# Editing a minibinder against isoleucine–tRNA ligase

The target is an arthropod isoleucine–tRNA ligase, possibly a single domain of it.

Target sequence: MPYSFMQNIEGFESSENREFIFDDSSPSSDNIMDQWILSFTQTLLKLLKEEMKFYRLYNVVPKLVKYIDNLTNWYVRMNRRRLKGEGGSKDCELALRTLFSVIYTMVRINAPFTPFLSEFMYQRLLPLLPKTKNNESVHYQMIPQAKEELISEETERAVFHMQTVIDLGRIVRDRKDNSR

Starting binder sequence: MSFIDFMKKQLKELKKQFPKNKEAQKEADEIIKAFDKLKKDPDPKKSKEIELAGKVIKLGWKVYFGFPN

Co-folded model of the target and the binder:
């Protein structure tokens, strides 16, 4: 795997000559994309809990895939420069902390569905977490409750609208290119 | 788009993004083949679809955890 989230962390640690340690008590981000992905993650937690409560496992997988699409194709892609440090080290750390937070949440969400994968992913994250007792396995971790105070429907709607406009622009460009 | 077609699309996109990852290519092709069989002989309980979806989730986390730069 030539490029990965862990490679971005290693690049940050090398550039800053210090360890990256994720601290859940960190301040919230003023960046709208960071606020968006954090809000969307909490919305996913609510939706997954509701779907599992009613034994609608078939509906869970599409929601996980949509979340992964938003994380990789929108958040990571649009913040690639920040993640590489091109916006400065403070902005890079903010983007990396945001991304770590949502990856860590996803690993814990997926533990009941993919226990082997979730454990493997958790072990890669573990050196970047504060040392605490009973943190040696993802299976000792609690699935986080949705933090409703982080949910901003307005922010999620604004980003959805932006995505729609960008996608419509792609469709228009593709039709123009195919009109020859 | 059907659920099976959607899952196959995820695998096909993963294969495009990781063309040199021979293990991921093989796993993706195996899952696609299994979905094709299920499409021809559907499981009325959808248990097999859920099982295959779990395999896709596992593969997706393996390759997508390594986000591209």
């Amino acid at each position: 795997m030539p490029y990965s989230f862990m490679q971005n962390i290693e690049g940050f640690e090398s550039s800053e000559n210090r360890e990256f340690i994720f601290d859940d008590s960190s301040p919230s981000s003023d960046n709208i994309m960071d606020q968006w992905i954090l809000s969307f993650t909490q919305t996913l937690l609510k939706l997954l809990k509701e779907e599992m409560k009613f034994y609608r496992l078939y509906n869970v997988v599409p929601k996980l895939v949509k979340y992964i699409d938003n994380l990789t194709n929108w958040y990571v892609r649009m913040n690639r420069r920040r993640l590489k440090g091109e916006g400065g080290s403070k902005d890079c750390e903010l983007a990396l902390r945001t991304l770590f937070s949502v990856i860590y949440t996803m690993v814990r969400i997926n533990a009941p569905f993919t226990p082997f994968l979730s454990e493997f992913m958790y072990q890669r994250l573990l050196p970047l977490l504060p040392k605490t007792k009973n943190n040696e396995s993802v299976h000792y971790q609690m699935i986080p409750q949705a933090k409703e105070e982080l949910i901003s429907e307005e922010t999620e709607r604004a980003v959805f609208h932006m995505q729609t406009v960008i996608d419509l622009g792609r469709i228009v460009r593709d039709r123009k290119d195919n009109s020859r | 788009m059907s659920f099976i077609d959607f899952m196959k699309k995820q695998l096909k996109e993963l294969k495009k993004q990781f063309p040199k990852n021979k293990e991921a290519q093989k796993e993706a092709d195996e899952i696609i083949k299994a979905f094709d069989k299920l499409k021809k002989d559907p499981d009325p309980k959808k248990s097999k679809e859920i099982e295959l979806a779990g395999k896709v989730i596992k593969l997706g986390w393996k390759v997508y955890f390594g986000f591209p730069n």

All structures and binding outcomes here are predictions, with no experimental measurements behind them.

## 1. W61L + F67K

Binder Trp61, in helix 3, and Phe67, in the following loop, had no assignable contacts, because the starting design could not be placed reliably on the target. The candidate ranked worse. Its placement was also uncertain, leaving no structural explanation, and the starting design remained the parent sequence.

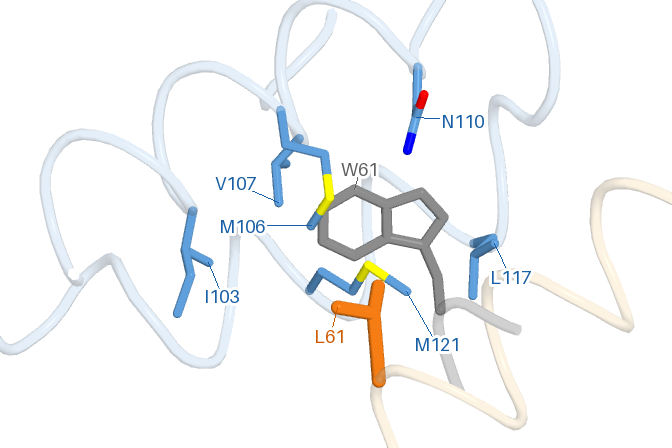
W61L near target Met106, Leu117 and Met121, with the old side chain gray, the new one orange and target residues blue. Dashes in these pictures mark polar contacts in a single prediction; the text counts only contacts that most of the models share.

## 2. F65Q + P68H

Binder Phe65, in helix 3, and loop residue Pro68 likewise had no known partners. This pair scored below the parent sequence and was dropped. Again, no dependable binding arrangement emerged to suggest why.

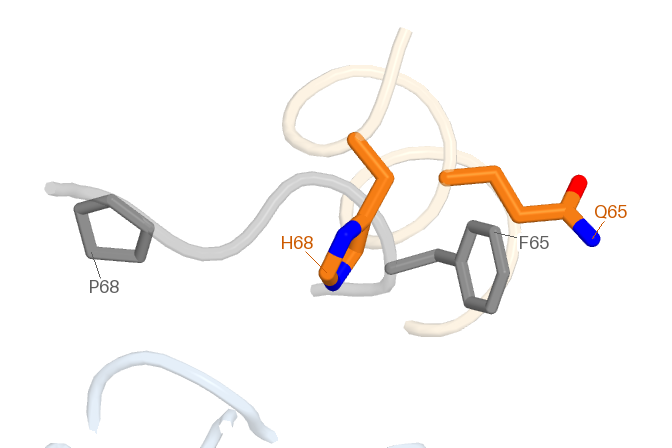
F65Q + P68H, with the old binder overlaid on the new pose and no target residue near enough to draw.

## 3. I50L + G60K + W61L

Binder Ile50, Gly60 and Trp61 all lay in helix 3, without established contacts. Predicted affinity rose, and the candidate became the parent sequence.

The binder now had a well-defined position. Its Leu50 rested on target Leu57, Tyr58 and Val61, its Lys60 on target Ile68, and its Leu61 among target Ile68, Met106, Leu117 and Met121. Leucine plausibly suited these nonpolar patches, but no edit could be credited alone, and W61L had not rescued candidate 1.

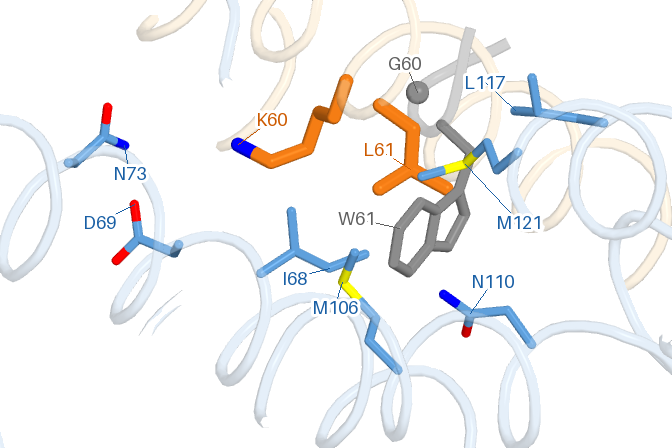
W61L and G60K with target residues including Ile68, Asp69, Met106 and Leu117.

## 4. A53G

Binder Ala53, in helix 3, only grazed target Val61. Removing its methyl group was predicted to be very helpful, and the edit was carried forward.

Glycine made similarly little contact, but other residues shifted. Binder Met7 reached target Pro62, and binder Tyr64 formed a backbone-to-backbone hydrogen bond with target Tyr3. Binder Phe65 left target Leu71 and Ile103 for Tyr3. Although glycine usually destabilizes helices, the extra room may have let the binder settle better.

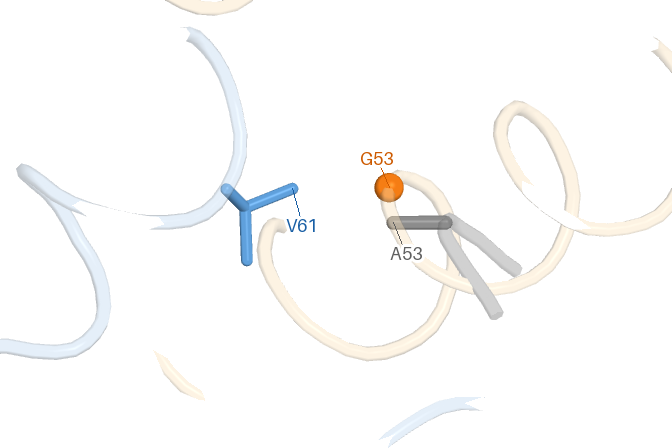
A53G beside target Val61.

## 5. Q10Y + Y64T

In helix 1, binder Gln10 touched target Val65. In helix 3, binder Tyr64 lay against target Thr72 and Asn73, hydrogen-bonding to Asn73 and the Tyr3 backbone. The candidate underperformed in silico and was discarded.

The binder adopted a different pose, with Tyr10 on target Met33, Met162 and Leu168, while Thr64 had no stable partner. Losing the ring at binder position 64 may have removed an anchor, or the new ring may have favored another surface.

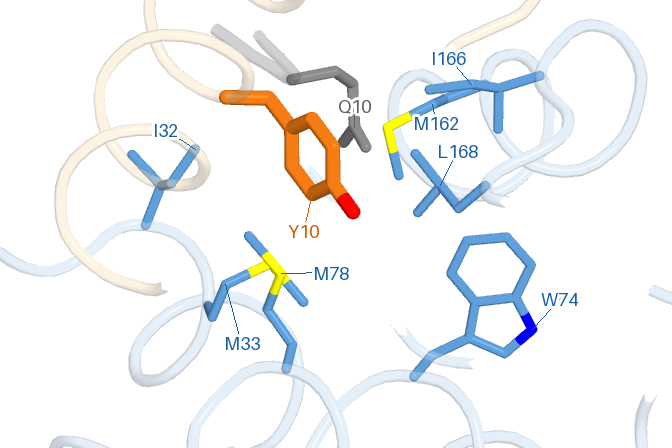
Q10Y near target Met33, Met162 and Leu168, with the old binder overlaid on the new pose.

## 6. F3R + L50Y + L61F

Binder Phe3, in helix 1, covered target Tyr58, Val61 and Pro62. Binder Leu50 touched target Leu57 and Val61, while binder Leu61 met target Ile68, Met106, Leu117 and Met121. Predicted affinity fell sharply, so the parent sequence stayed.

Binder Arg3 kept only target Pro62, and binder Phe61 lost target Ile68. Binder Tyr50 added target Tyr58 and Phe113, but binder Glu49 lost its hydrogen bond to Tyr58. A charge on a nonpolar patch and bulkier rings in helix 3 were both possible causes.

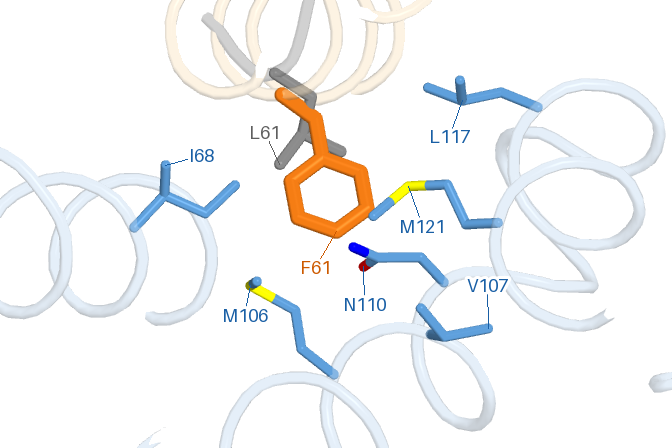
L61F among target Ile68, Met106, Leu117 and Met121.

## 7. F6L + K58L + F67P

Binder Phe6, in helix 1, lay on target Pro62 and Val65. Binder Lys58, in helix 3, touched target Leu117, and binder Phe67 covered target Leu117, Phe120 and Met121. The candidate ranked far worse and was rejected.

The pose shifted. Binder Leu58 gained neighbors, including target Asn110 and Met121, but binder Leu6 lost steady contact and binder Pro67 met only target Met6. Removing two aromatic rings probably cost more than the new packing repaid.

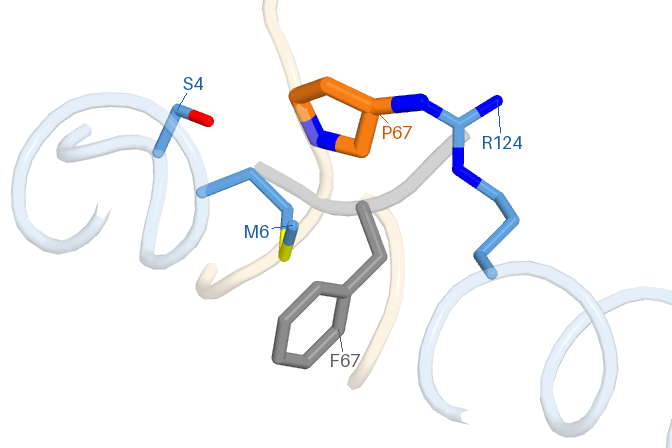
F67P near target Ser4, Met6 and Arg124, with the old binder overlaid on the new pose.

## 8. G66A

Binder Gly66, in the loop after helix 3, brushed target Pro2. The edit was predicted to be harmless but no improvement, and was not kept.

Alanine touched target Ser4 and hydrogen-bonded through its backbone to target Tyr3. Binder Phe65 gained target Met106, while binder Pro68 lost target Phe120, so the changes may have canceled.

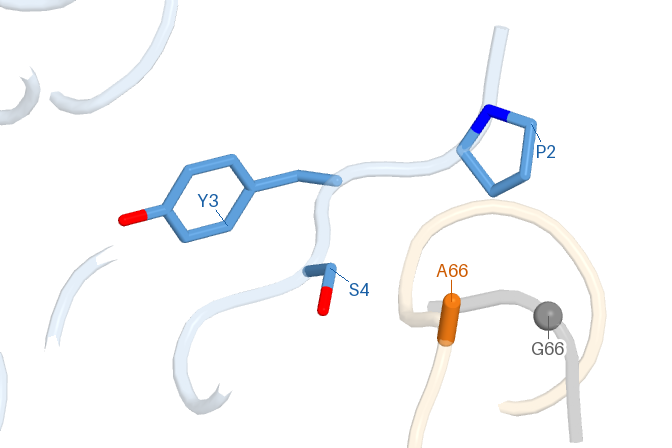
G66A beside target Pro2, Tyr3 and Ser4.

## 9. F6H + K46R + K60E

Binder Phe6 rested on target Pro62 and Val65. Along helix 3, binder Lys46 touched target Tyr58, and binder Lys60 touched target Val65 and Ile68. This combination scored far below the parent sequence and was set aside.

In a shifted pose, neither binder His6 nor Arg46 held a steady contact, and binder Glu60 hydrogen-bonded to target Asn110 and Thr114. Repulsion from target Asp69 may have displaced the glutamate, though the other edits could also have contributed.

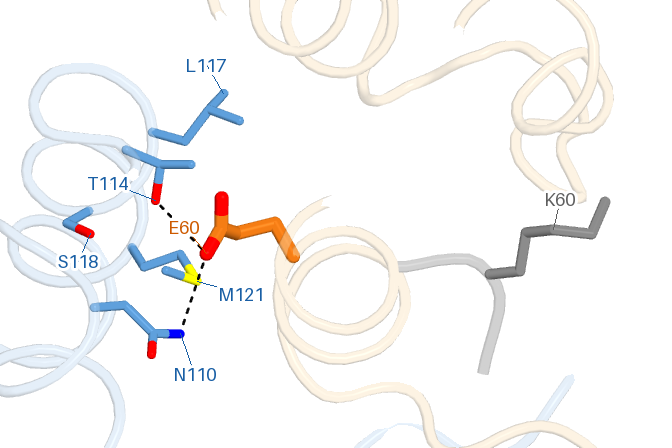
K60E near target Asn110, Thr114 and Leu117, with the old binder overlaid on the new pose.

## 10. M7F

Binder Met7, in helix 1, nestled against target Val61, Pro62 and Val65. The edit was predicted to be very harmful, and methionine stayed.

Phenylalanine kept the same partners. Binder Phe3 lost target Val61, while binder Tyr64 gained a hydrogen bond to the backbone of target Thr72. These modest changes did not explain so large a penalty.

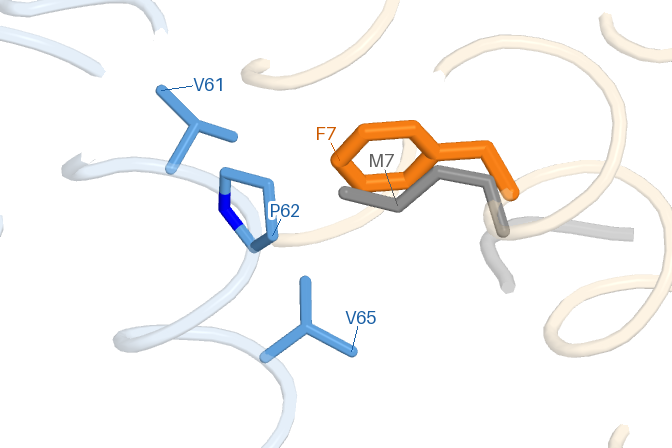
M7F against target Val61, Pro62 and Val65.

## 11. M7Y + V63M

Binder Met7 contacted target Val61, Pro62 and Val65, while binder Val63, in helix 3, scarcely reached target Pro2. The candidate ranked about level with the parent sequence, which was retained.

Binder Tyr7 kept methionine's partners, and binder Met63 had no lasting contact. Binder Phe3 lost target Tyr58 and Val61, but binder Phe6 gained target Lys66 and binder Gln10 gained target Asp69. A ring could thus be tolerated at binder position 7, so bulk alone seemed a poor explanation for M7F.

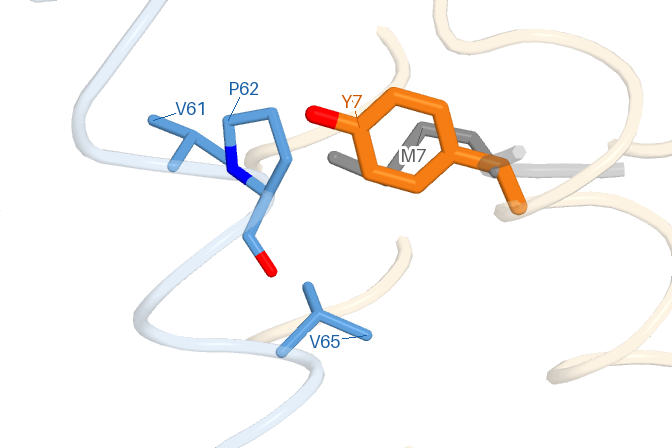
M7Y against target Val61, Pro62 and Val65.

## 12. K46L

Binder Lys46 leaned on target Tyr58. With leucine there, predicted affinity dropped steeply, and the edit was abandoned.

The binder took a different pose, with Leu46 against target Arg175. Lysine may have been particularly suited to lying along the tyrosine ring, since arginine had also lost that contact in candidate 9, albeit alongside other edits.

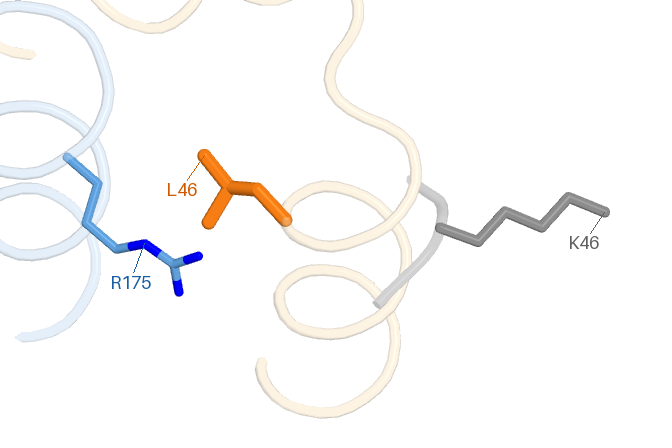
K46L beside target Arg175, with the old binder overlaid on the new pose.

## 13. Q10K + K58E

Binder Gln10 touched target Val65, and binder Lys58 touched target Leu117. The candidate outperformed the parent sequence in silico and replaced it.

Both contacts survived, and binder Lys10 and Lys60 each formed a salt bridge with target Asp69. Binder Tyr64 traded its contacts with target Asn73 for packing on Tyr3 and a hydrogen bond to the Thr72 backbone. Charge pairing was a likely benefit, although Q10K was never separated from K58E.

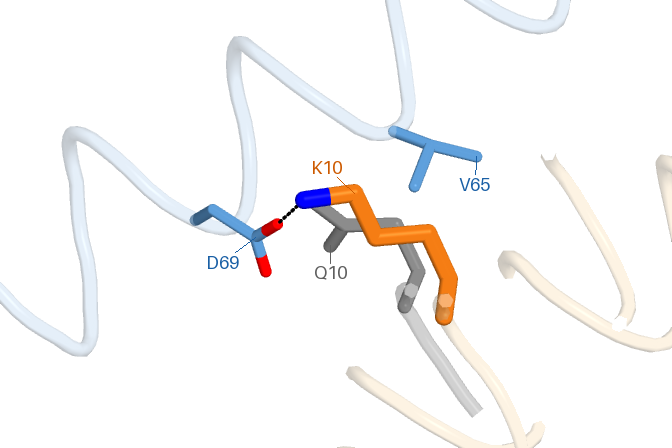
Q10K with target Val65 and Asp69.

## 14. F6V + Q17L

In helix 1, binder Phe6 covered target Pro62 and Val65, and binder Gln17 hydrogen-bonded to target Asn73. The pair ranked much worse and was not adopted.

Binder Val6 made no persistent contact, probably being too short. Binder Leu17, whose side chain cannot hydrogen-bond, only skimmed target Asn73. Either loss could have mattered.

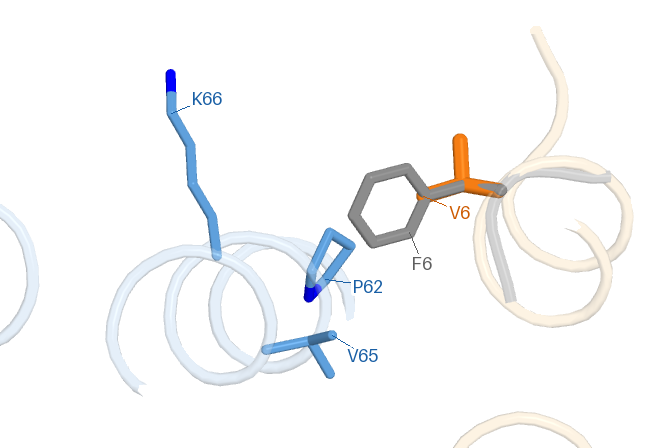
F6V near target Pro62, Val65 and Lys66.

## 15. L61V + F65M

Binder Leu61 sat against target Ile68, Met106 and Leu117, and binder Phe65 against target Tyr3 and Thr72. Predicted affinity was essentially unchanged, and the parent sequence stood.

Binder Val61 exchanged target Met106 for Met121, while binder Met65 exchanged target Tyr3 for Ile103. Both side chains remained nonpolar, which probably made the swaps tolerable.

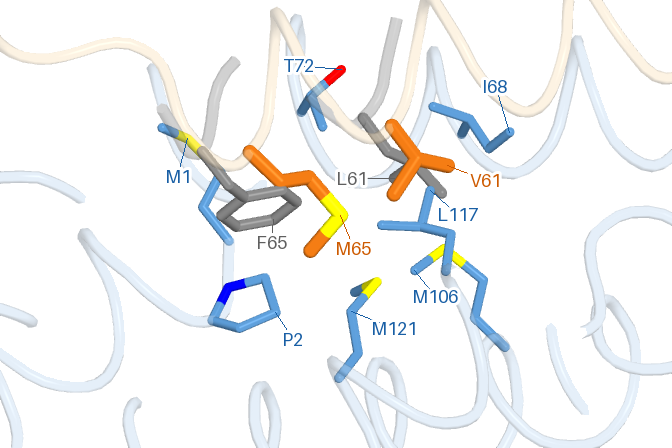
L61V + F65M with target residues including Ile68, Thr72, Leu117 and Met121.

## The resulting binder

Candidate 13 was the best overall, carrying I50L + G60K + W61L, A53G and Q10K + K58E. It ranked far better than the starting design and had a confidently modelled interface.

Final binder sequence: MSFIDFMKKKLKELKKQFPKNKEAQKEADEIIKAFDKLKKDPDPKKSKELELGGKVIELKLKVYFGFPN

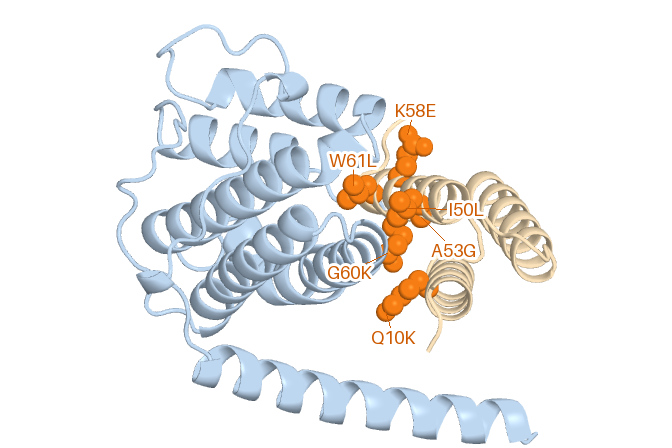
The final complex, with the target pale blue, the binder pale orange and side chains that differ from the start as orange spheres.

## What the target wants

The predictions favored nonpolar coverage from two binder helices and a loop. Binder Phe3, Phe6 and Met7 covered target Tyr58, Val61, Pro62 and Val65. Aliphatic side chains at binder positions 50, 57 and 61 met target Leu57, Leu64, Ile68, Met106 and Leu117. The rings of binder Tyr64 and Phe67 extended the interface to target Tyr3, Thr72, Phe120 and Met121.

Around that core, the models favored lysines at binder positions 10 and 60 facing target Asp69, lysine at 46 against target Tyr58, and a hydrogen-bonding glutamine at 17 near target Asn73. The clearest single-edit gain came from glycine at binder position 53.

The predictions argued against K46L and M7F, each harmful alone. From combined edits, they also cautioned against a negative charge at binder position 60 and against removing the rings at 3, 6, 64 or 67. Every replacement of binder Phe6 lost its contacts and accompanied a large fall in predicted affinity.